The target is a pentapeptide repeat-containing protein from Paenibacillus.

Its sequence: MNSGYGNSGDGNSGNRNSGDGNSGDGNSGHFNSANYSAGAFCSEEPPFLLFNKPSPISREDFENSNGYWICRRLRLVDNEGKSIEYKAAWATLWESLSNPEKIAVQAIPNFDADVFEVITGIRV

The starting minibinder: SNLSDEEKEELFEKYKEELEKMLERLEEIKEAREKGEIDSDEFIKKLLDVMGEANQVRSKIRKNLDGDQREELMELFDEVMDLLEELRKQQ

A model of the two together, with the target as the first chain:
């Protein structure tokens, strides 16, 4: 039984949890009272990671960056509501970007070309 | 946070002016491009500068204001972002 929305698992009182007994939001673990935890019995929000490393900027600062807003244009559903393959969607987005926009994406702190390729299929 | 009504009104007017000036800057950027004073790459760089500034103001609006003040400024922010997208697509 959950008392929030978007949960997968039982005994959650927050939203968007995947696991059991969480009271925070966005957890993917168990018995957490913090947000965004992937562990268990966590009462402190974990560091925000950017390209698999602790981010030098806050989650809010990243979400306000040009790199984020450009990447947010990623489209995983076509005009007919059919799913687009994930890396094909990235290829379409990347092809649509001007050089200054591509530079802005690569300026995301901790940017790592190998990690980017693993995720998107794009070698920069 | 714990801003007085007077402090909120001062920030509201400040953020409103900043967003309105961004709309003016976008028109100047558009005009400079049409006149051939800047090339396509410099045009996009200038649009990205405005986008970054607009998002910083959006963050401050959400942090410091609420109610009708926030709603009005978010509509103006949306105008800035709509114009940005329109100009970007014309390239």

Structures and outcomes here are computed rather than measured, with each effect read from a comparison of predicted interfaces.

## Step 1: Position 41

We begin with D to H at position 41, in the binder's second helix. From what the model says, this edit likely diminishes binding. Both side chains rest against the target's P100, so the contacts don't explain the loss. Perhaps this spot prefers a smaller or negatively charged residue. We keep the starting design.

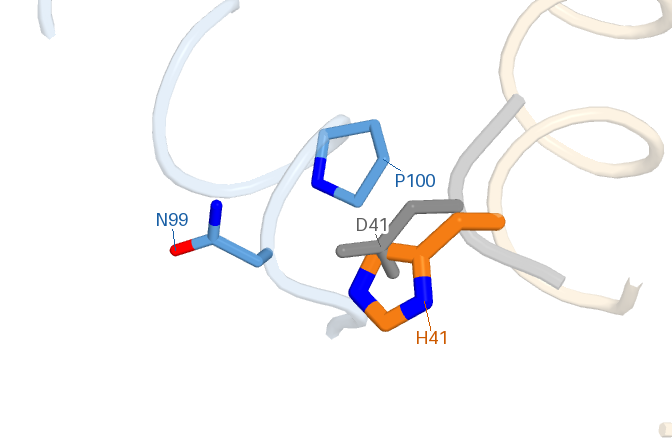
Here is D to H at position 41, with the old side chain gray, the new one orange, and the target's N99 and P100 blue. Each close-up shows one of several predicted models, with close polar atoms joined by dashes; the discussion ignores those that don't recur across predictions.

## Step 2: Position 85

If we introduce E to W at position 85, in the third helix, the prediction is essentially no change in binding. The glutamate has no lasting contact with the target, while the tryptophan lies against the target's R73. The binder's R88 also picks up contact with target E101 and a hydrogen bond to the backbone of target S96. Extra contacts, then, need not make a better design, and E85 stays.

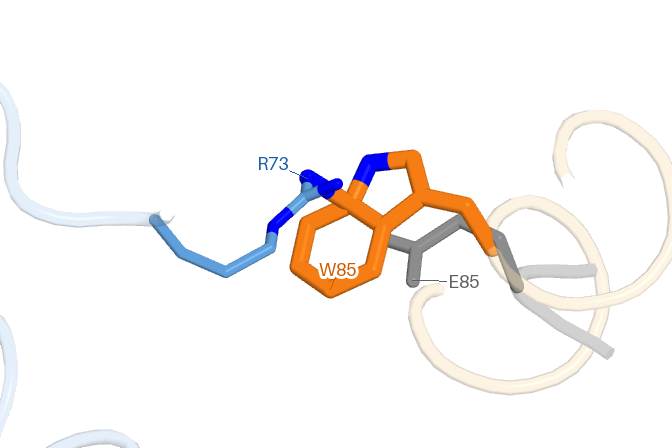
E to W at position 85 appears beside the target's R73.

## Step 3: Position 52

G to R at position 52, in the second helix, is predicted to be neutral for binding. The backbone hydrogen bond with the target's N66 is there either way, and the long arginine finds no new partner. Meanwhile, the binder's S59 loses its hydrogen bond to target N64. There seems to be room for a side chain here, but this one earns nothing, so we leave it out.

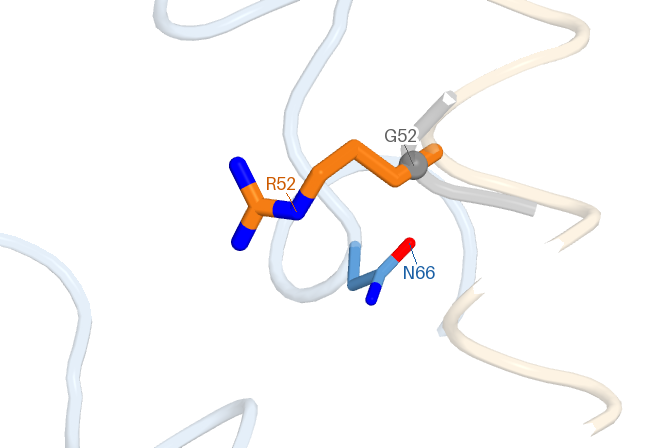
G to R at position 52 is shown with the target's N66.

## Step 4: Position 44

Next comes I to M at position 44, also in the second helix, and the model says it likely enhances binding. Both residues sit against the target's P100 and E101. With the partners unchanged, we can only infer the reason: the flexible, unbranched methionine may follow that surface more closely than isoleucine does. We carry M44 forward in the best design so far.

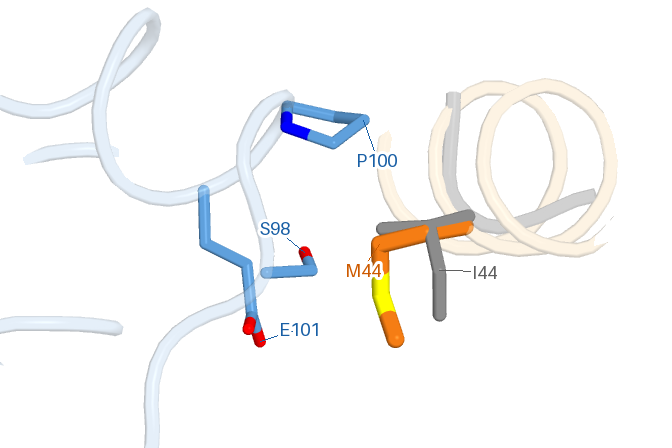
This view shows I to M at position 44 with the target's S98, P100 and E101.

## Step 5: Positions 45 and 51

If we make K to R at position 45 together with M to I at position 51, the predicted verdict is weaker binding. Arginine keeps the lysine's contact with the target's P100. But where methionine lies against target N66 and W69, isoleucine only grazes N66, and the backbone hydrogen bond between binder G52 and target N66 disappears. The shorter, branched isoleucine is the natural suspect, though we can't separate the edits. We keep neither.

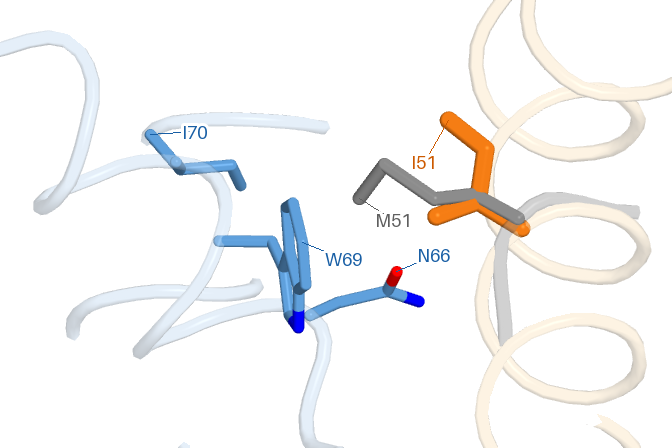
M to I at position 51 is drawn with the target's N66, W69 and I70.

## Step 6: Position 59

S to Y at position 59, further along the second helix, is computed to be unfavorable for binding. The serine hydrogen-bonds to the target's E60 and N64. Tyrosine touches both but keeps only the bond to E60. Its hydroxyl sits much farther from the backbone, which probably makes bridging those polar residues harder. We stay with serine.

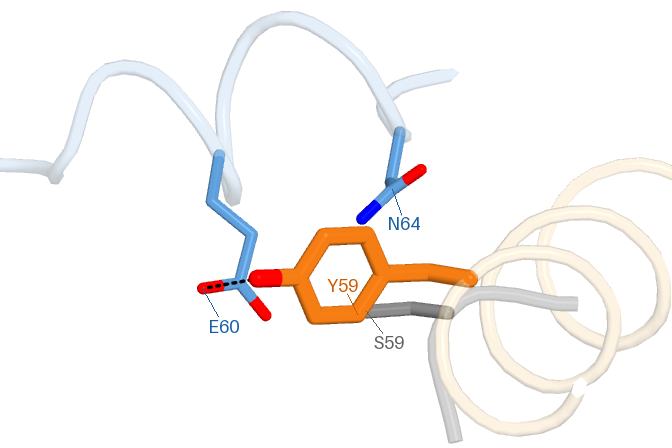
Here we see S to Y at position 59 with the target's E60 and N64.

## Step 7: Position 48

Now take L to W at position 48. According to the model, it likely diminishes binding severely. In the best design so far, this second-helix leucine nestles among the target's N66, I70, P100 and E101, with a backbone hydrogen bond to N66. With tryptophan, the binder can no longer be placed reliably on the target. The large ring plausibly doesn't fit the space, and leucine stays.

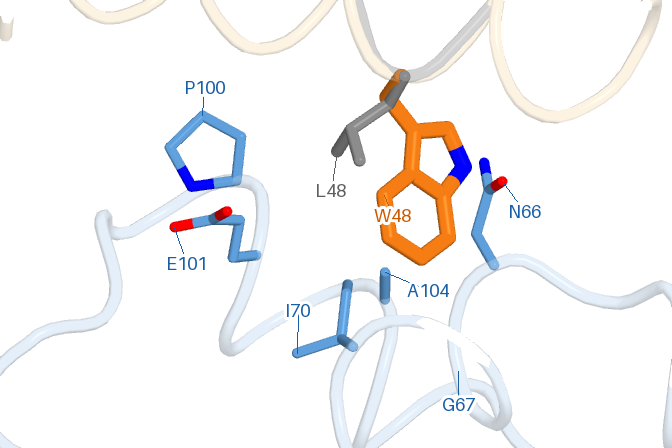
L to W at position 48 is laid onto the earlier design's pose, among target residues including N66, I70, P100 and E101.

## Step 8: Position 58

If R to V at position 58 goes in, binding is expected to suffer. The arginine, in the second helix, only brushes the target's N64, and valine makes no consistent contact at all. So faint a contact hardly explains the result, although arginine's reach or its positive charge may be useful here. We retain R58.

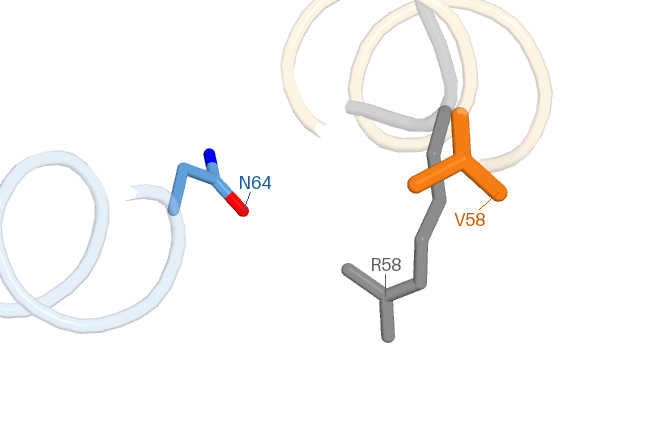
R to V at position 58 appears with the target's N64.

## Step 9: Position 52

G to Y at position 52 is predicted to be favorable for binding. The backbone hydrogen bond with the target's N66 persists and no new contact appears, so the reason is unclear. Replacing glycine often steadies a helix, but arginine should do that too, and it brings no gain in step 3. Something particular to tyrosine, perhaps its flat ring, may matter. Y52 joins M44 in the best design so far.

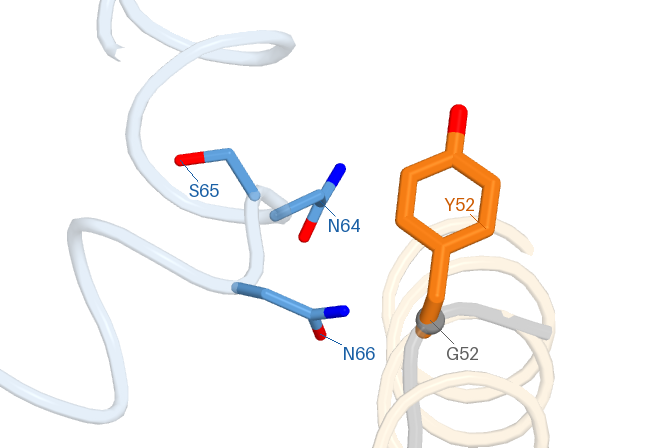
G to Y at position 52 is shown alongside the target's N64, S65 and N66.

## Step 10: Position 11

We move to the first helix for L to F at position 11. From what the model says, this likely has no real effect on binding. Neither residue holds a contact with the target, and the binder appears to tolerate this exchange of hydrophobic side chains. We don't carry it forward.

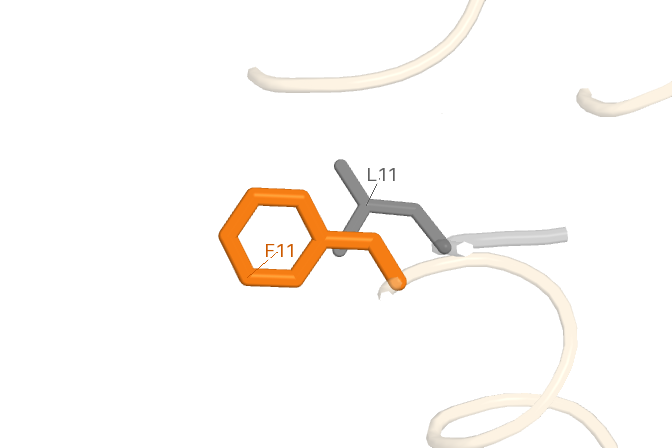
This is L to F at position 11, with no target residue near enough to draw.

## Step 11: Position 84

If we introduce L to I at position 84, in the third helix, predicted binding stays about the same. Neither isomer engages the target consistently. The binder's M81 does come to rest against target W69, which suggests a small local adjustment, but it brings no clear benefit. We keep L84.

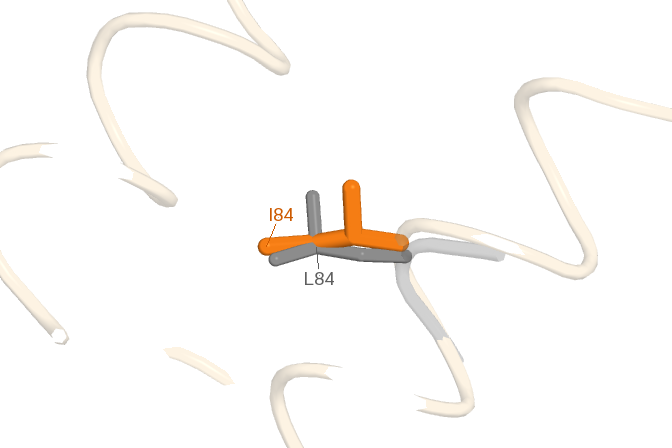
L to I at position 84 is shown without target residues, since none is close enough.

## Step 12: Position 24

E to K at position 24 is modelled as neutral for binding. This reverses a charge in the first helix, yet neither side chain has a stable partner on the target, which is probably why it matters so little. The best design so far stands.

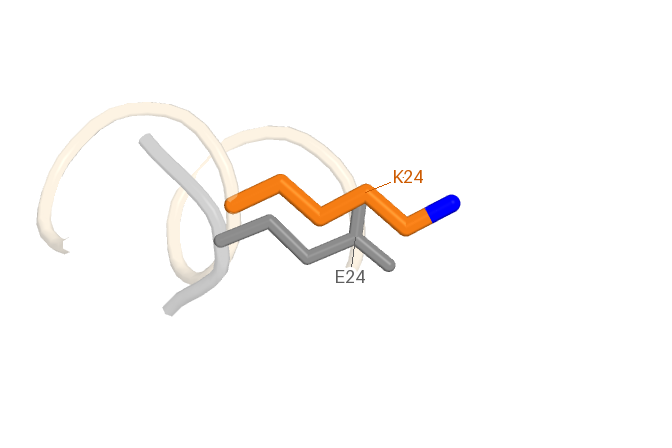
Here is E to K at position 24, too far from the target for any of its residues to appear.

## Step 13: Position 48

With L to T at position 48, the model points to a large loss of binding. Leucine lies against the target's N66, P100 and E101, whereas the threonine variant has no dependable placement. Threonine is smaller, polar and less suited to a helix. Taken with the tryptophan result, this suggests a site that needs hydrophobic bulk of a particular size. We hold on to leucine.

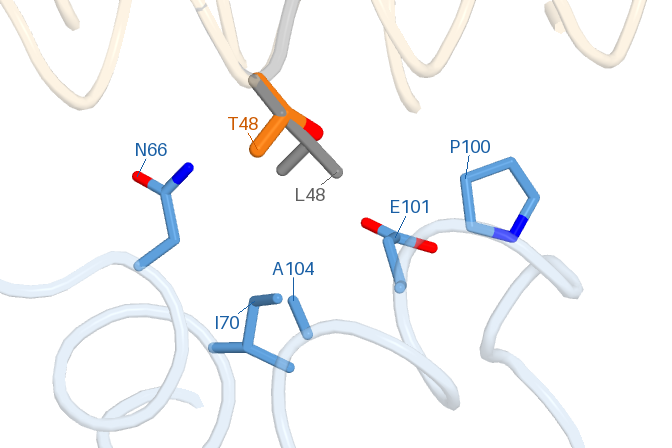
L to T at position 48 is overlaid on the earlier design's pose, with the target's N66, I70, P100, E101 and A104.

## Step 14: Positions 44 and 88

If we combine M to Q at position 44 with R to F at position 88, the computed verdict is severe impairment of binding. Beforehand, binder M44 covers the target's S98, P100 and E101, and binder R88 leans on target R73 despite their shared positive charge. Afterward, the arrangement of the complex is too uncertain to read. Glutamine may be too polar for the proline patch, or arginine may contribute more than that charge pairing suggests. We can't tell which, and we drop both edits.

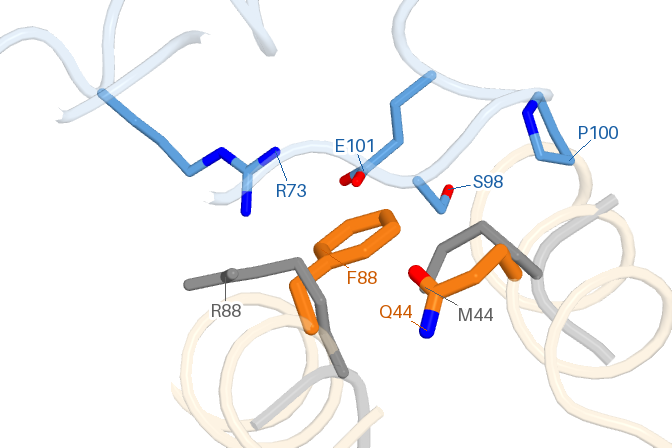
M to Q at position 44 and R to F at position 88 appear with the target's R73, S98, P100 and E101.

## Step 15: Position 48

L to M at position 48 is predicted to be unfavorable for binding. Methionine preserves the backbone hydrogen bond with the target's N66 and still meets target P100 and E101, but it loses leucine's packing against N66. The penalty is milder than with tryptophan or threonine. Similar size and hydrophobicity seem to go part of the way, with leucine's branched shape completing the fit. L48 remains.

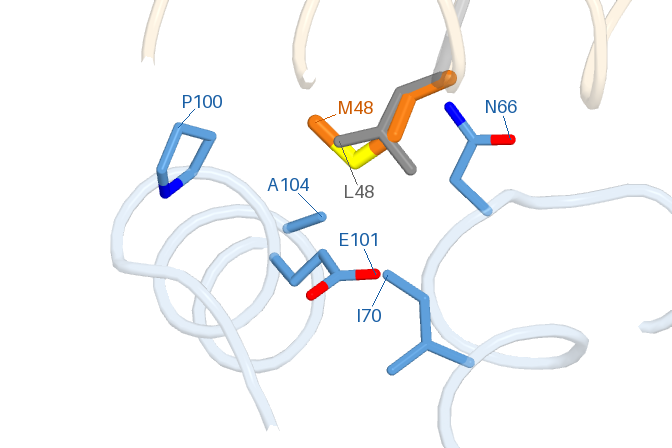
L to M at position 48 is drawn among the target's N66, I70, P100, E101 and A104.

## Step 16: Positions 77 and 85

Now we pair F to W at position 77 with E to D at position 85, both in the third helix. The model says that together they likely enhance binding. The phenylalanine has no regular contact with the target, but the larger tryptophan reaches target W69. Position 85 holds no steady contact with either acid. Packing between the aromatic rings is an appealing explanation, though neither edit is tested alone. Both enter the best design so far.

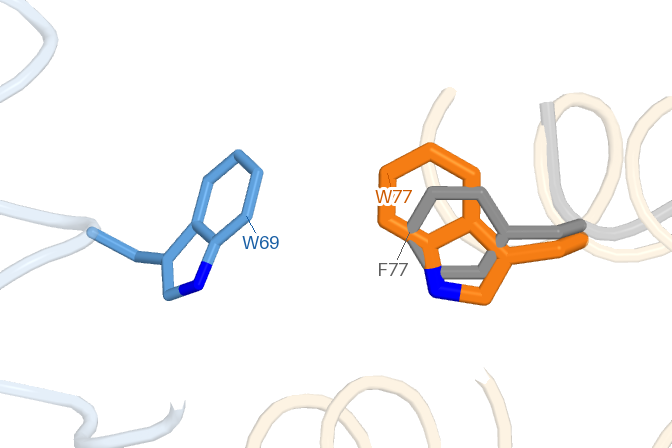
This view shows F to W at position 77 with the target's W69.

## Step 17: Position 34

If E to Q at position 34 is introduced, we expect no appreciable change in binding. The edit removes a charge from the first helix while keeping much the same shape, and neither residue settles against the target. As with positions 11 and 24, distance from the interface probably accounts for the result. We leave E34 in place.

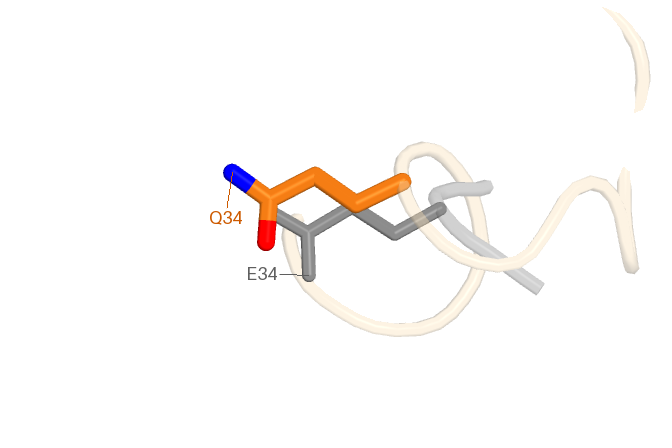
E to Q at position 34 is shown with no target residue in drawing range.

## Step 18: Positions 52 and 88

Y to R at position 52, combined with R to H at position 88, is predicted to be strongly unfavorable for binding. Before the edits, binder Y52 has its backbone hydrogen bond with target N66, and binder R88 lies along target R73. The variant gives no trustworthy complex to inspect. Giving up tyrosine probably costs something, since arginine here does no better than glycine in step 3. Histidine may also lack the reach needed at position 88, but we can't divide the blame. Neither edit is kept.

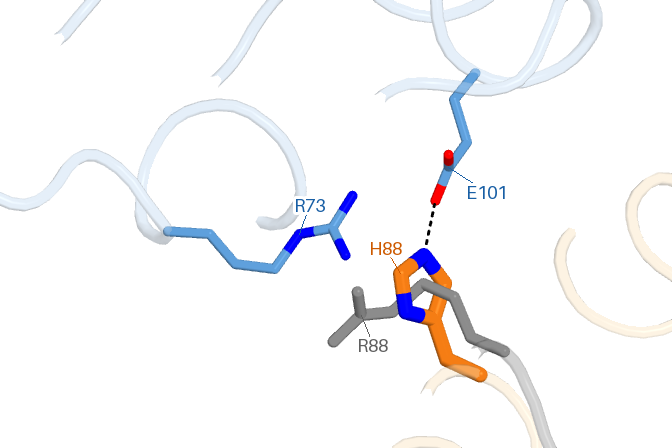
R to H at position 88 appears with the target's R73 and E101.

## The resulting design and what this target wants

The best design overall comes from step 16, and its predicted binding is far better than the start's, with a confidently modelled interface. It carries I to M at position 44, G to Y at position 52, F to W at position 77 and E to D at position 85.

Its sequence: SNLSDEEKEELFEKYKEELEKMLERLEEIKEAREKGEIDSDEFMKKLLDVMYEANQVRSKIRKNLDGDQREELMELWDEVMDLLDELRKQQ

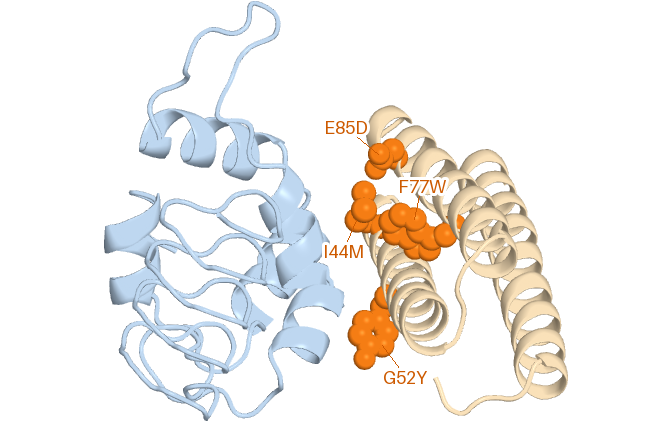
The whole final complex shows the target in pale blue, the binder in pale orange, and the side chains that differ from the start as orange spheres.

So what should we take away? The predictions favor a binder whose second helix carries most of the interface. Against the target's P100 and E101, they prefer well-fitted hydrophobic side chains: methionine at binder position 44 and, above all, leucine at 48, where bulkier, more polar and unbranched replacements all lose ground. The binder's D41 and K45 flank that proline.

Around the target's N66 and W69, the favored design offers a long M51 and an aromatic Y52, supported by its N55 and R58. At binder position 59, the predictions favor a small serine that hydrogen-bonds to both E60 and N64 on the target. The third helix adds W77 against target W69 and R88 against target R73, though the evidence for binder positions 51, 77 and 88 comes only from paired edits.

The predictions argue against histidine at binder position 41, a short valine at 58 and a bulky tyrosine at 59, and they urge caution about replacing R88 just because it sits near another positive charge. They show little response to the first-helix edits. What they favor is keeping the close fit around binder L48 while preserving the polar contacts further along the same helix.